Reworking an antibody Fv against a four helix bundle protein, one round at a time

The target is a four helix bundle protein from an unclassified Pedobacter, and the binder is an antibody Fv, with residues numbered sequentially along each chain.

Target sequence: MKGWQVSFKLSNEIDIIAKSFPRIELFSLANQIKKAADSVNLNIAEGCMGQSKAEFSRFLTYSVRSGLEVVSCLFMAFSRDYITETEFKRLYAEYEQLCKMISKLKNSL
Starting heavy-chain and light-chain sequences: VH: QVQLQQSGPELVKPGVSVKISCKASGYTSIDAIMYWVKQRPGQGLEWIGWIFPSTGYIKYNEKFKGKATLTADTSSSTASMQLSSLTSEDSAVYFCARDEDEDSLYWGQGTSVTVSS VL: DIVLTQSPASLAVSLGQRATISCRASESLIFKGEQRLNWYQQKPGQPPKLLIYRASNLASGIPARFSGSGSRTDFTLTINPVEADDVATYYCQQYKKSPLTFGSGTKLEIK

Folding the sequences together gives this model.
């Protein structure tokens, strides 16, 4: 499933980037962005294991919401000078595309 | 080849507001950040802030909070900056700039604002 | 705020000679393995034009007689050989940390 594969790849990239944040963010922004990125992937996986289209759709909704949380965290990281403009623009574009992909799948159920 | 066209020069009285527009044409990335810069005559350059037009997220230089308000309209590919409560210190040329690629930074032609009583 | 100190404030150089412009930052401009410094040229009545990005990389369409060097806090723009078209003001600019800041400029003139 392409959405799951992309979300897994991106969650690993977010983990690497979050480790570069200042130590004062360890239990705040760094934790928040990592949890949100992992949730995109885990919600897709949990939805795939569901017994109905309605349950799958619900988990895909949670997955999109988690993706939007990653985007918000990326803006905060860029605003706080923790990531470069290049990193921000690339990851923003990748999560935007991922959220569109998940929404398209959800709407097809 | 992105081109940025700014609105024309403004001659205004103290205490009013002006709005400077910056319209992008040519190739336009949805992920581009728009920067705003002030240059007083014969002086250097000051960064005002940036806006990410697709979401409206903004970062201001603290010096310009309360003075400048950045907005964007993606349907018209136009970013705007409003300058409020104008004084003679606000007389300057204002530039918009758009970062499409690391080696390619596009600038508007500049908008002259003159505040006189 | 990161302060950029340019020197000299103005410079007069003979055609065909070498011009050297200095920019010193109040803290290291290294971020994520790169020097976060740009150089711009600005002629009267025109917007700034990007010459050098990441301290040493020539921007698209810029002649090879422009070069940038330096690291951490000390940076140099070199113009060699100087041509008549190079009469302008030159600015360094850092993009490591908000607020983004510019040097005060160096005006280049021909002797």
């Amino acid at each position: 499933m392409k959405g799951w594969q992309v979300s897994f790849k991106l969650s690993n990239e977010i983990d690497i980037i979050a480790k570069s944040f200042p130590r004062i963010e360890l239990f705040s922004l760094a934790n928040q962005i990592k949890k949100a990125a992992d949730s995109v992937n885990l919600n897709i996986a949990e939805g795939c294991m569901g017994q109905s289209k309605a349950e799958f759709s619900r988990f895909l909704t949670y997955s999109v919401r988690s993706g939007l949380e990653v985007v918000s965290c990326l803006f905060m990281a860029f605003s706080r000078d923790y990531i470069t403009e290049t990193e921000f623009k690339r990851l923003y574009a990748e999560y935007e595309q991922l959220c569109k992909m998940i929404s398209k799948l959800k709407n097809s159920l | 080849q992105v081109q940025l066209q700014q609105s024309g020069p403004e001659l205004v009285k103290p205490g009013v507001s002006v709005k400077i527009s910056c319209k992008a044409s040519g190739y336009t990335s949805i992920d581009a950040i728009m920067y705003w810069v002030k240059q007083r005559p014969g002086q250097g350059l000051e960064w005002i802030g940036w806006i990410f037009p697709s979401t409206g997220y903004i970062k201001y230089n603290e010096k310009f909070k309360g003075k400048a308000t950045l907005t964007a309209d993606t349907s018209s590919s136009t970013a705007s900056m409003q300058l409020s409560s104008l004084t003679s210190e606000d007389s300057a040329v204002y530039f918009c700039a758009r970062d499409e690629d690391e080696d390619s930074l596009y600038w508007g032609q500049g908008t002259s604002v003159t505040v006189s009583s | 705020d990161i302060v950029l100190t340019q020197s000299p404030a103005s410079l007069a150089v003979s055609l065909g000679q070498r011009a050297t412009i200095s920019c010193r930052a109040s803290e290291s401009l290294i971020f994520k393995g790169e020097q976060r410094l740009n150089w711009y040229q600005q002629k009267p009545g025109q917007p700034p034009k990007l010459l050098i990005y990441r301290a040493s990389n020539l921007a698209s369409g810029i002649p090879a007689r422009f070069s940038g060097s330096g690291s951490r806090t000390d940076f140099t723009l070199t113009i060699n050989p100087v041509e008549a078209d190079d009469v302008a003001t030159y600015y360094c600019q850092q993009y490591k940390k908000s607020p983004l800041t510019f040097g005060s400029g160096t005006k280049l003139e021909i002797k």

Every structure and every effect on binding described here is computed; nothing has been measured at the bench.

Round 1 makes one edit to the starting design, T55A in the heavy chain. Heavy-chain Thr55 sits in CDR-H2, where it rests against two aromatic residues on the target's helices, Phe75 and Tyr92. The edit is expected to help, and the edited design becomes the template. Ala55 keeps Tyr92 but gives up Phe75, which heavy-chain Trp50 now touches instead. Not everything improves: heavy-chain Tyr35 loses its hydrogen bond to target Glu85. A likely reason for the gain is size, since a smaller side chain leaves its larger neighbors more room against the aromatic surface.

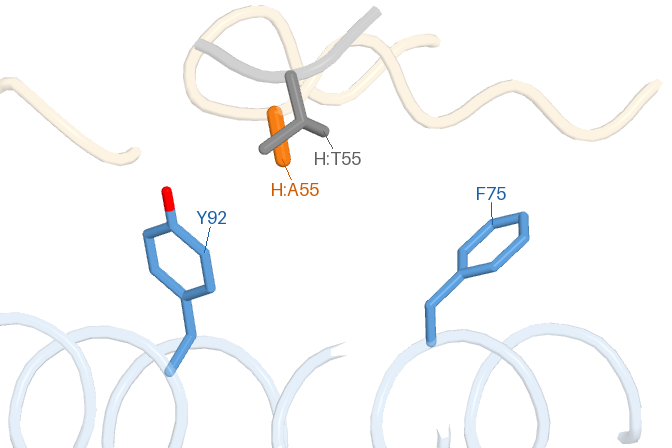
Close-up of heavy-chain T55A, with the old side chain in gray, the new one in orange, and target residues Phe75 and Tyr92 in blue. Only one of the repeated predictions is pictured each time, with dashes for its possible hydrogen bonds; the text follows the consensus of the predictions, so the two can differ.

Round 2 combines three edits: F52Y in the heavy chain, with R36Q and S98T in the light chain. In the template, heavy-chain Phe52 lies against target Phe88 and Tyr92. Light-chain Arg36 touches Thr84 and forms a salt bridge with Glu85, while light-chain Ser98 hydrogen-bonds to Asp81 through both its side chain and its backbone. Together the edits are expected to hurt binding badly, so the template stays. The model can't place this variant reliably on the target, which leaves no new contacts to read. Losing the positive charge opposite Glu85 may contribute, but the three edits can't be separated.

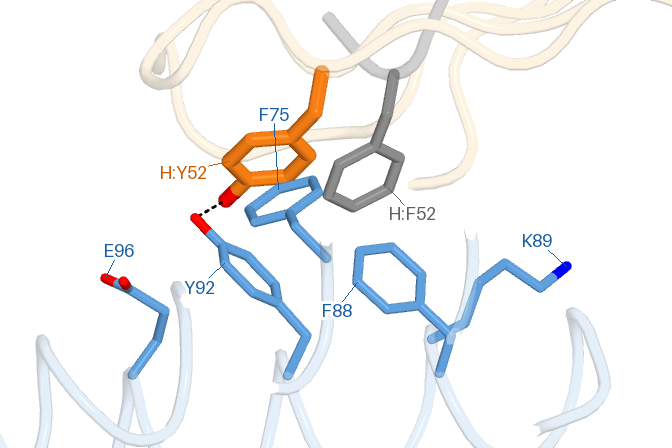
Close-up of heavy-chain F52Y, with target residues Phe75, Phe88, Lys89, Tyr92 and Glu96.

Round 3 changes three heavy-chain positions: D31Y, F52D and K59H. Asp31, in CDR-H1, touches target Tyr92. Phe52 lies against Phe88 and Tyr92, and Lys59 reaches the backbone of Ser79 with a side-chain hydrogen bond. The prediction is again a large loss, with no dependable placement of the variant, and the template is kept. The most suspicious edit is F52D, because it puts a negative charge where an aromatic ring had met two others. That is only an inference, as nothing here isolates it.

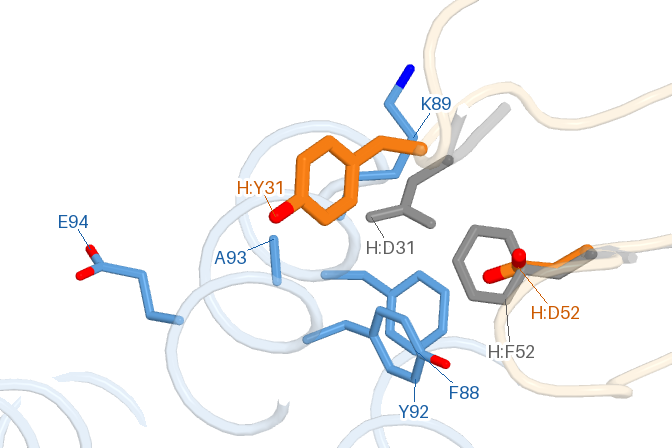
Close-up of heavy-chain D31Y and F52D, with the variant laid onto the earlier design's pose and target residues Phe88, Lys89, Tyr92, Ala93 and Glu94 drawn.

Round 4 brings D31N in the heavy chain together with F31N and Y95W in the light chain. Heavy-chain Asp31 touches Tyr92, as before. Light-chain Phe31, in CDR-L1, covers the target loop at Tyr82, Ile83 and Thr84, and light-chain Tyr95, in CDR-L3, rests against Glu85. This set is expected to hurt severely, and the template doesn't change. Once more the variant has no trustworthy position on the target. Replacing light-chain Phe31 with a small polar residue probably costs nonpolar contact with the loop, though the other two edits could share the blame.

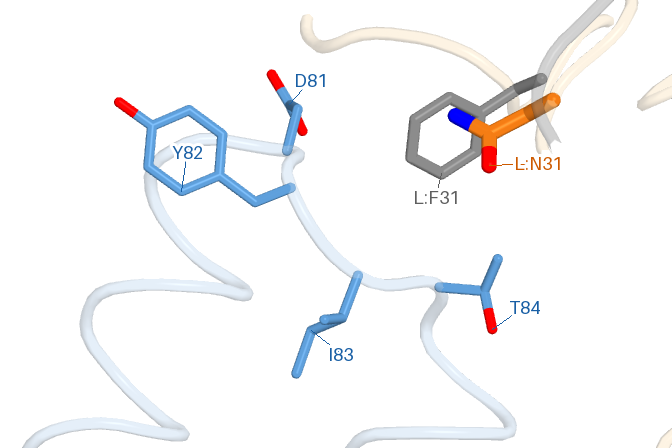
Close-up of light-chain F31N, with target residues Asp81, Tyr82, Ile83 and Thr84.

Round 5 returns to that loop with a single edit, F31L in the light chain. It replaces the aromatic ring over Tyr82, Ile83 and Thr84 with a smaller, still greasy side chain. The predicted effect is essentially nil, neither help nor harm, so the template remains as it was. Leu31 touches only Thr84, and the neighboring light-chain Lys32 gains contact with Thr84 while losing its hydrogen bond to the backbone of Tyr82. Perhaps a nonpolar side chain is enough here, even with less of the loop covered.

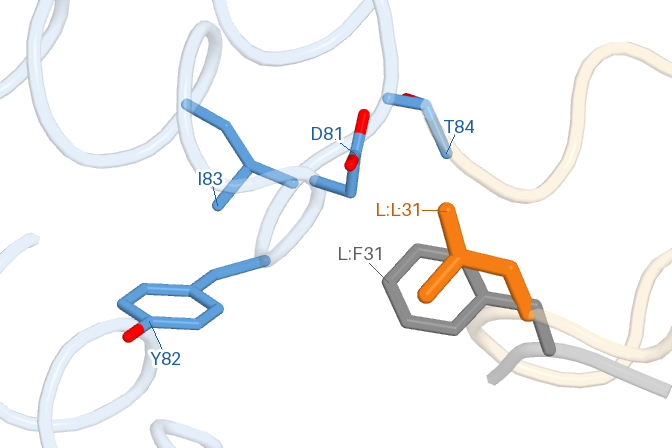
Close-up of light-chain F31L, with target residues Asp81, Tyr82, Ile83 and Thr84.

Round 6 makes one edit next door, K32S in the light chain. Lys32 is busy in the template: it hydrogen-bonds to the side chain of Ser20 and the backbone of Tyr82, and it lies along Glu87 while forming a salt bridge with it. The edit is expected to hurt a great deal, and the template holds. The model finds no reliable placement for the variant. Serine is short and uncharged, so it can't replace the salt bridge with Glu87, and that is the likeliest source of the loss.

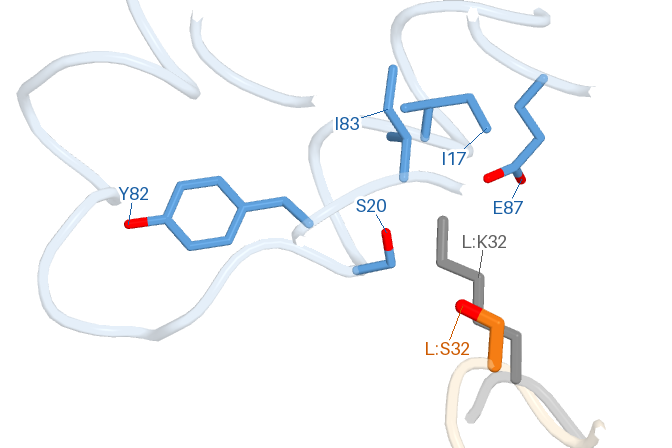
Close-up of light-chain K32S, with the variant laid onto the earlier design's pose and target residues Ile17, Ser20, Tyr82, Ile83 and Glu87 drawn.

Round 7 tests D31M in the heavy chain on its own. Asp31 has just one target contact, Tyr92. The edit is expected to hurt, so the template is unchanged. Yet Met31 touches more than Asp31 did, reaching Lys89, Tyr92 and Ala93, and heavy-chain Tyr35 regains its hydrogen bond to Glu85. Against that, heavy-chain Ser54 loses contact with Tyr92, and light-chain Arg36 loses its salt bridge with Glu85. The contacts don't settle why the balance is unfavorable; a longer list of them isn't always a better interface.

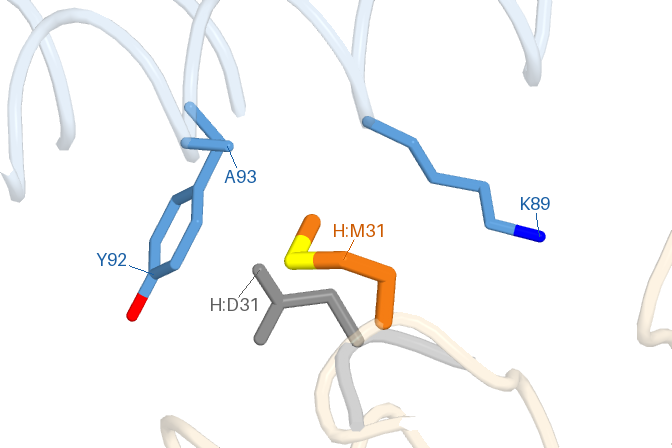
Close-up of heavy-chain D31M, with target residues Lys89, Tyr92 and Ala93.

Round 8 groups D31Y and D99S in the heavy chain with S98T in the light chain. Heavy-chain Asp31 touches Tyr92. Heavy-chain Asp99, in CDR-H3, forms a salt bridge with Lys89, and light-chain Ser98 holds Asp81 with its two hydrogen bonds. The combination is expected to help, and all three edits are carried into the new template. Tyr31 now lies against Tyr92, Ala93 and Glu96 and hydrogen-bonds to Glu96. Ser99 hydrogen-bonds to Glu85, and its backbone bonds to Lys89. Thr98 keeps both bonds to Asp81 and adds some packing. One plausible gain is removing the negative charge of Asp99 from the neighborhood of Glu85, but the edits arrive together and none can claim the credit.

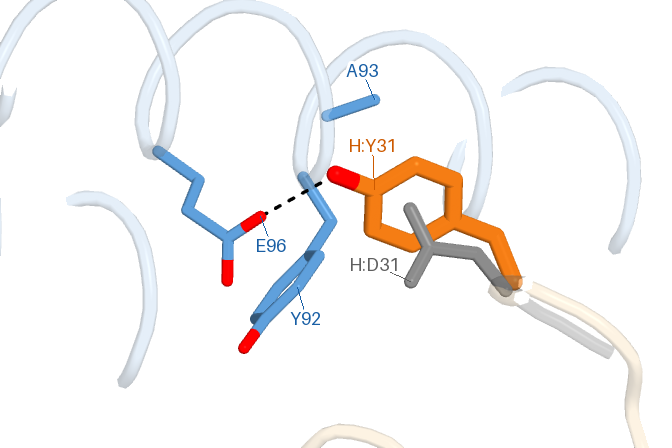
Close-up of heavy-chain D31Y, with target residues Tyr92, Ala93 and Glu96.

Round 9 alters three heavy-chain positions: Y57L, K59Y and S99N. Tyr57, in CDR-H2, spans Val71, Phe75, Phe88 and Tyr92. Lys59 touches Ser79 and hydrogen-bonds to its backbone, and Ser99 makes the bonds to Glu85 and Lys89 just described. The set is expected to hurt badly, leaving the template in place. Leu57 reaches only Phe75, and Tyr59 still touches Ser79 but without the hydrogen bond. Asn99 keeps the bonds of Ser99, while the backbone bond from heavy-chain Glu100 to Lys89 disappears. The shrunken contact at position 57 is a reasonable suspect, though not an isolated one.

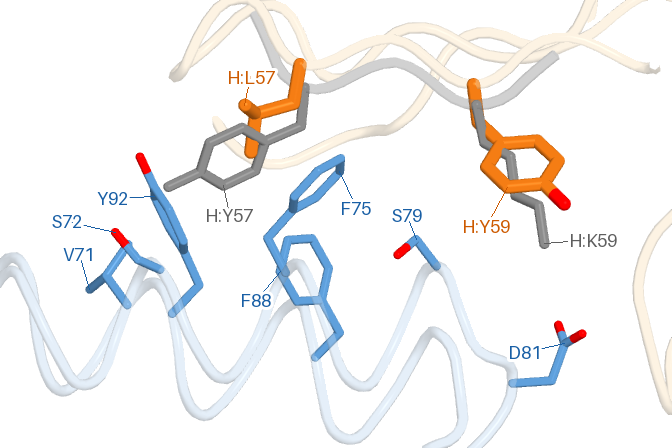
Close-up of heavy-chain Y57L and K59Y, with target residues Val71, Ser72, Phe75, Ser79, Asp81, Phe88 and Tyr92.

Round 10 has one edit, S54R in the heavy chain. Ser54, in CDR-H2, only grazes Tyr92 in the template. The edit is expected to help, and Arg54 joins the template. The new side chain lies against Tyr92 and forms a salt bridge with Glu96, although it also comes near Lys100, which carries the same charge. The likely reason for the gain is the attraction to Glu96, which apparently outweighs the repulsion from Lys100. Because this edit stands alone, the predicted benefit belongs to it.

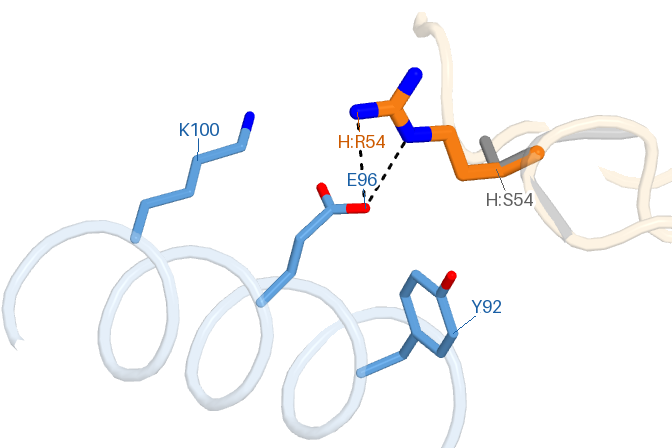
Close-up of heavy-chain S54R, with target residues Tyr92, Glu96 and Lys100.

Round 11 isolates heavy-chain position 52 with F52M. Phe52 rests against Phe88 and Tyr92. The edit is expected to hurt, and the template keeps its phenylalanine. Met52 touches the same two residues, and there are even gains elsewhere: heavy-chain Lys59 forms a salt bridge with Asp81, and heavy-chain Glu102 hydrogen-bonds to Thr86. Light-chain Lys32, however, loses its bond to the backbone of Tyr82. Since methionine is nonpolar too, the loss may reflect the missing aromatic ring between two aromatic target residues.

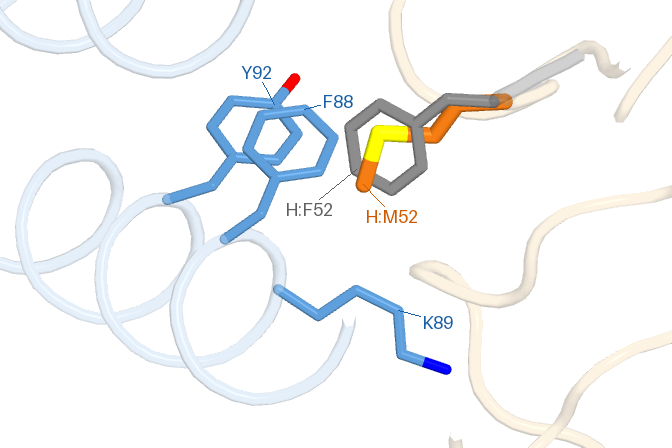
Close-up of heavy-chain F52M, with target residues Phe88, Lys89 and Tyr92.

Round 12 puts the original residue back at heavy-chain position 31 with Y31D. Tyr31 now touches Lys89, Tyr92 and Ala93 and hydrogen-bonds to Glu96. The reversal is expected to hurt severely, so Tyr31 stays in the template. Asp31 touches only Lys89. Farther off, heavy-chain Ile33 loses Phe88 and heavy-chain Tyr35 loses its packing against Glu85, despite new hydrogen bonds from heavy-chain Glu102 to the backbones of Glu85 and Thr86. Aspartate gives up the ring's broad contact and brings a negative charge to a site near Glu96, which probably explains much of the drop.

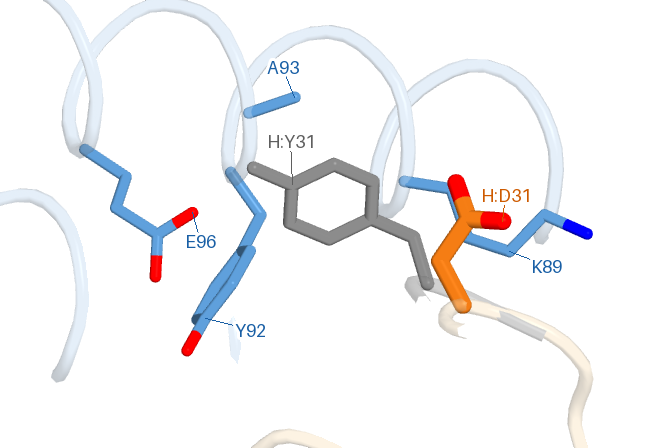
Close-up of heavy-chain Y31D, with target residues Lys89, Tyr92, Ala93 and Glu96.

Round 13 joins A32L and R54Y in the heavy chain with F31Y in the light chain. Heavy-chain Ala32 makes slight contact with Lys89. Heavy-chain Arg54 holds Tyr92 and Glu96, and light-chain Phe31 covers Tyr82, Ile83 and Thr84. The trio is expected to hurt badly, and the template stands. No reliable placement emerges, so there are no new contacts to compare. R54Y removes the charge that paired with Glu96, a likely part of the cost, but the other edits remain possible contributors.

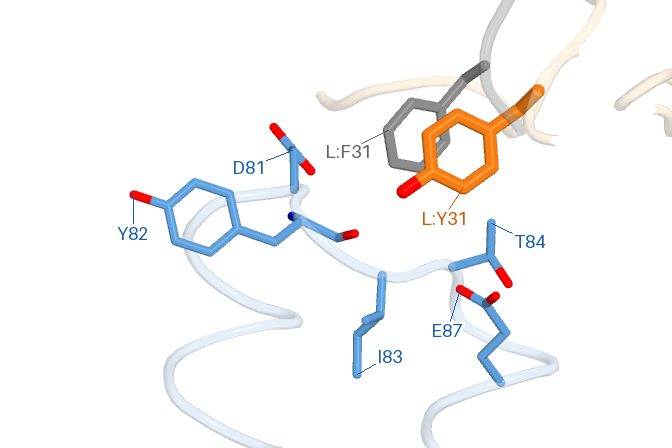
Close-up of light-chain F31Y, with target residues Asp81, Tyr82, Ile83, Thr84 and Glu87.

Round 14 edits three heavy-chain positions, Y31F, F52L and A55L. Tyr31 and Phe52 make the contacts already described, and Ala55 rests against Tyr92. A large loss is expected, and the template is retained. Phe31 still touches Tyr92, Ala93 and Glu96 but lacks the hydrogen bond to Glu96. Leu52 and Leu55 keep the target contacts of the residues they replace. Around them, Ile33 loses Lys89 and Tyr57 loses Phe88. The missing hydrogen bond may matter, yet so much contact survives that the size of the loss isn't fully explained.

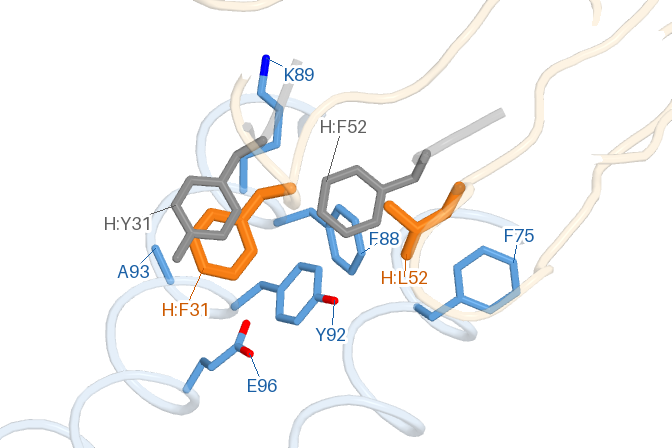
Close-up of heavy-chain Y31F and F52L, with target residues Phe75, Phe88, Lys89, Tyr92, Ala93 and Glu96.

Round 15 also stays in the heavy chain, with R54S, Y57H and I58M. Arg54 pairs with Glu96 and lies on Tyr92, Tyr57 touches Phe75, Phe88 and Tyr92, and Ile58 brushes Phe75. These edits are expected to hurt, though less drastically than those of the previous round, and the template is unchanged. Ser54 just grazes Tyr92, His57 reaches only Phe75, and Met58 does no more than Ile58 did. Lys59 gains a salt bridge with Asp81. Losing the charge pair with Glu96 fits the decline, but the smaller contact at position 57 may count as well.

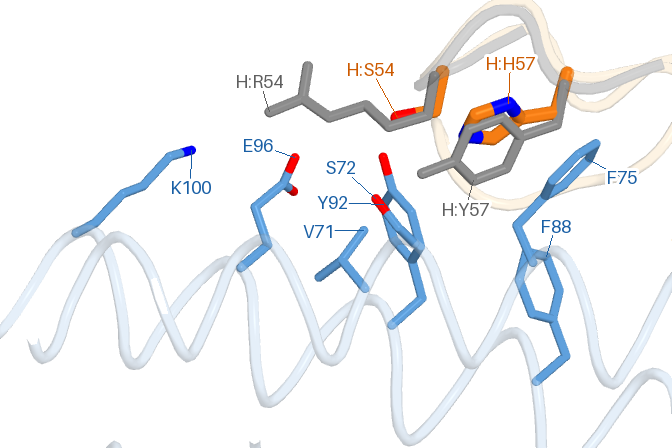
Close-up of heavy-chain Y57H and R54S, with target residues Val71, Ser72, Phe75, Phe88, Tyr92, Glu96 and Lys100.

Round 16 pairs A55Y and K59N in the heavy chain with K96R in the light chain. Ala55 touches Tyr92, heavy-chain Lys59 touches Ser79 and bonds to its backbone, and light-chain Lys96 lies at the edge of Asp81. The outcome is expected to be much worse, so none of the edits enters the template. Tyr55 does reach both Phe75 and Tyr92, but heavy-chain Tyr57 loses Phe88 and Tyr92. Asn59 hardly meets Ser79, and Arg96 adds nothing new. The bulky Tyr55 may be crowding out its neighbor Tyr57, though the combination leaves this unproven.

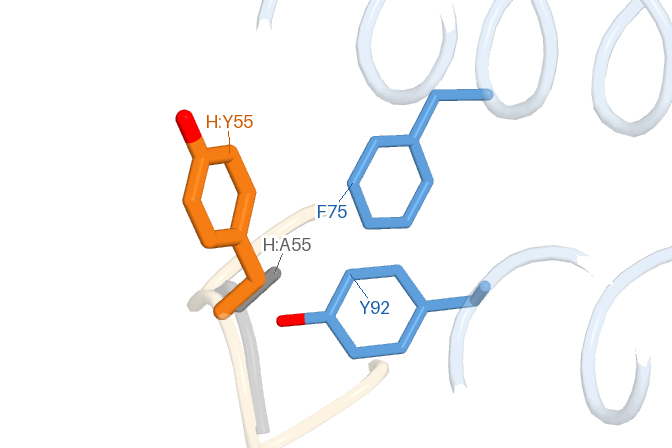
Close-up of heavy-chain A55Y, with target residues Phe75 and Tyr92.

Round 17 combines Y35K in the heavy chain with K32I and R36T in the light chain. Heavy-chain Tyr35 packs against Glu85 and hydrogen-bonds to it. Light-chain Lys32 keeps its links to Ser20, Tyr82 and Glu87, while light-chain Arg36 has only a marginal contact with Thr84. Binding is expected to suffer greatly, and the template is kept. Lys35 forms a salt bridge with Glu85, but Ile32 touches only Ser20 and Thr36 has no steady target contact. The loss of a positive charge beside Glu87 is the likeliest cost, without being separable from the rest.

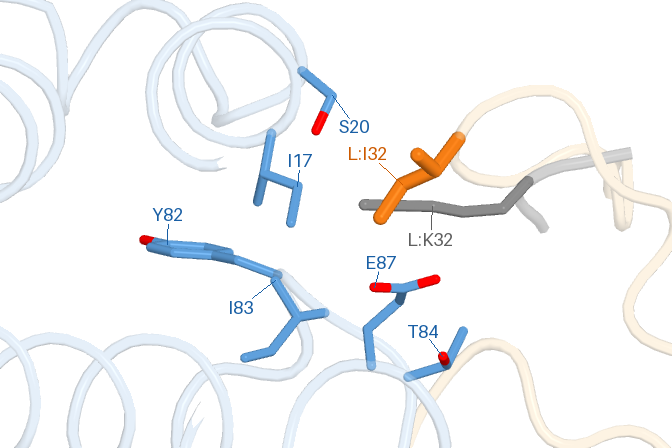
Close-up of light-chain K32I, with target residues Ile17, Ser20, Tyr82, Ile83, Thr84 and Glu87.

Round 18 makes a single edit, I33R in the heavy chain. Ile33, in CDR-H1, sits among Phe78, Glu85, Phe88 and Lys89. The edit is expected to hurt severely, and the template keeps Ile33. The whole binder shifts on the target. Arg33 finds a salt bridge with Asp81 and a hydrogen bond to the backbone of Phe78, but Tyr31 loses its bond to Glu96 and Tyr35 loses its bond to Glu85. A large charged side chain probably doesn't fit a spot that had held a compact nonpolar one.

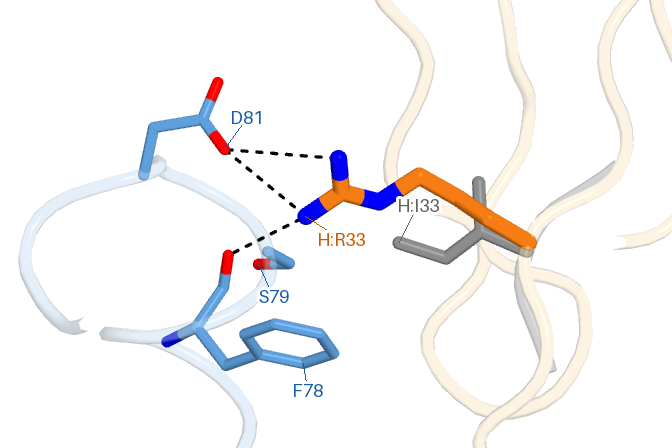
Close-up of heavy-chain I33R, with the old binder laid onto the new pose and target residues Phe78, Ser79 and Asp81 drawn.

The best design overall is therefore the template set in round 10. It carries D31Y, S54R, T55A and D99S in the heavy chain and S98T in the light chain, and it is expected to bind far better than the starting design.

Final heavy-chain and light-chain sequences: VH: QVQLQQSGPELVKPGVSVKISCKASGYTSIYAIMYWVKQRPGQGLEWIGWIFPRAGYIKYNEKFKGKATLTADTSSSTASMQLSSLTSEDSAVYFCARSEDEDSLYWGQGTSVTVSS VL: DIVLTQSPASLAVSLGQRATISCRASESLIFKGEQRLNWYQQKPGQPPKLLIYRASNLASGIPARFSGSGSRTDFTLTINPVEADDVATYYCQQYKKTPLTFGSGTKLEIK

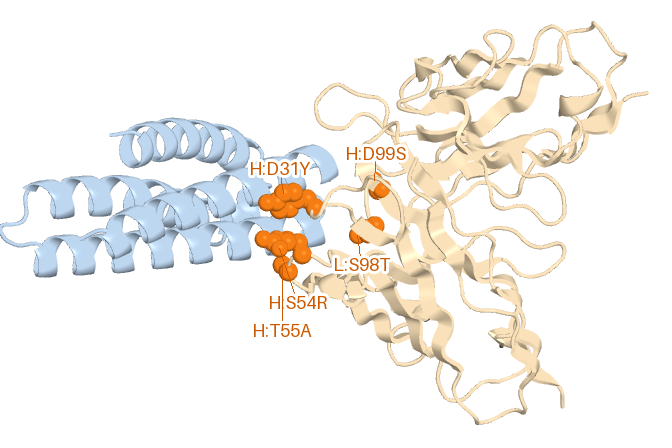
The whole final complex, with the target in pale blue, the binder in pale orange, and the side chains that differ from the start shown as orange spheres.

What does this target want from a binder? The predictions favor a nonpolar, largely aromatic heavy-chain center against Phe75, Phe78, Phe88 and Tyr92. Ile33 should stay compact and uncharged, and Phe52 should stay aromatic, since even methionine is expected to cost binding. Tyr57 appears worth keeping, though its replacements were never tested alone. At position 55 a small alanine is favored; larger residues appear only in losing combinations.

Around that center, charge and hydrogen bonding matter. Heavy-chain Arg54 suits Glu96, and heavy-chain Tyr31 is clearly preferred to aspartate in the final setting. Light-chain Lys32 should remain a lysine to meet Glu87. Heavy-chain Lys59 and Tyr35 look useful at Ser79 and Glu85, but only grouped edits probe them. The same doubt applies to heavy-chain Ser99 and light-chain Thr98, which came in together with Tyr31. Light-chain position 31 tolerates leucine in place of phenylalanine, while asparagine and tyrosine there are untested alone.

The things to avoid are charge in the nonpolar center, loss of the positive charges facing Glu87 and Glu96, and bulk at heavy-chain position 55. Nor should contacts simply be counted: heavy-chain D31M gains several and is still expected to hurt.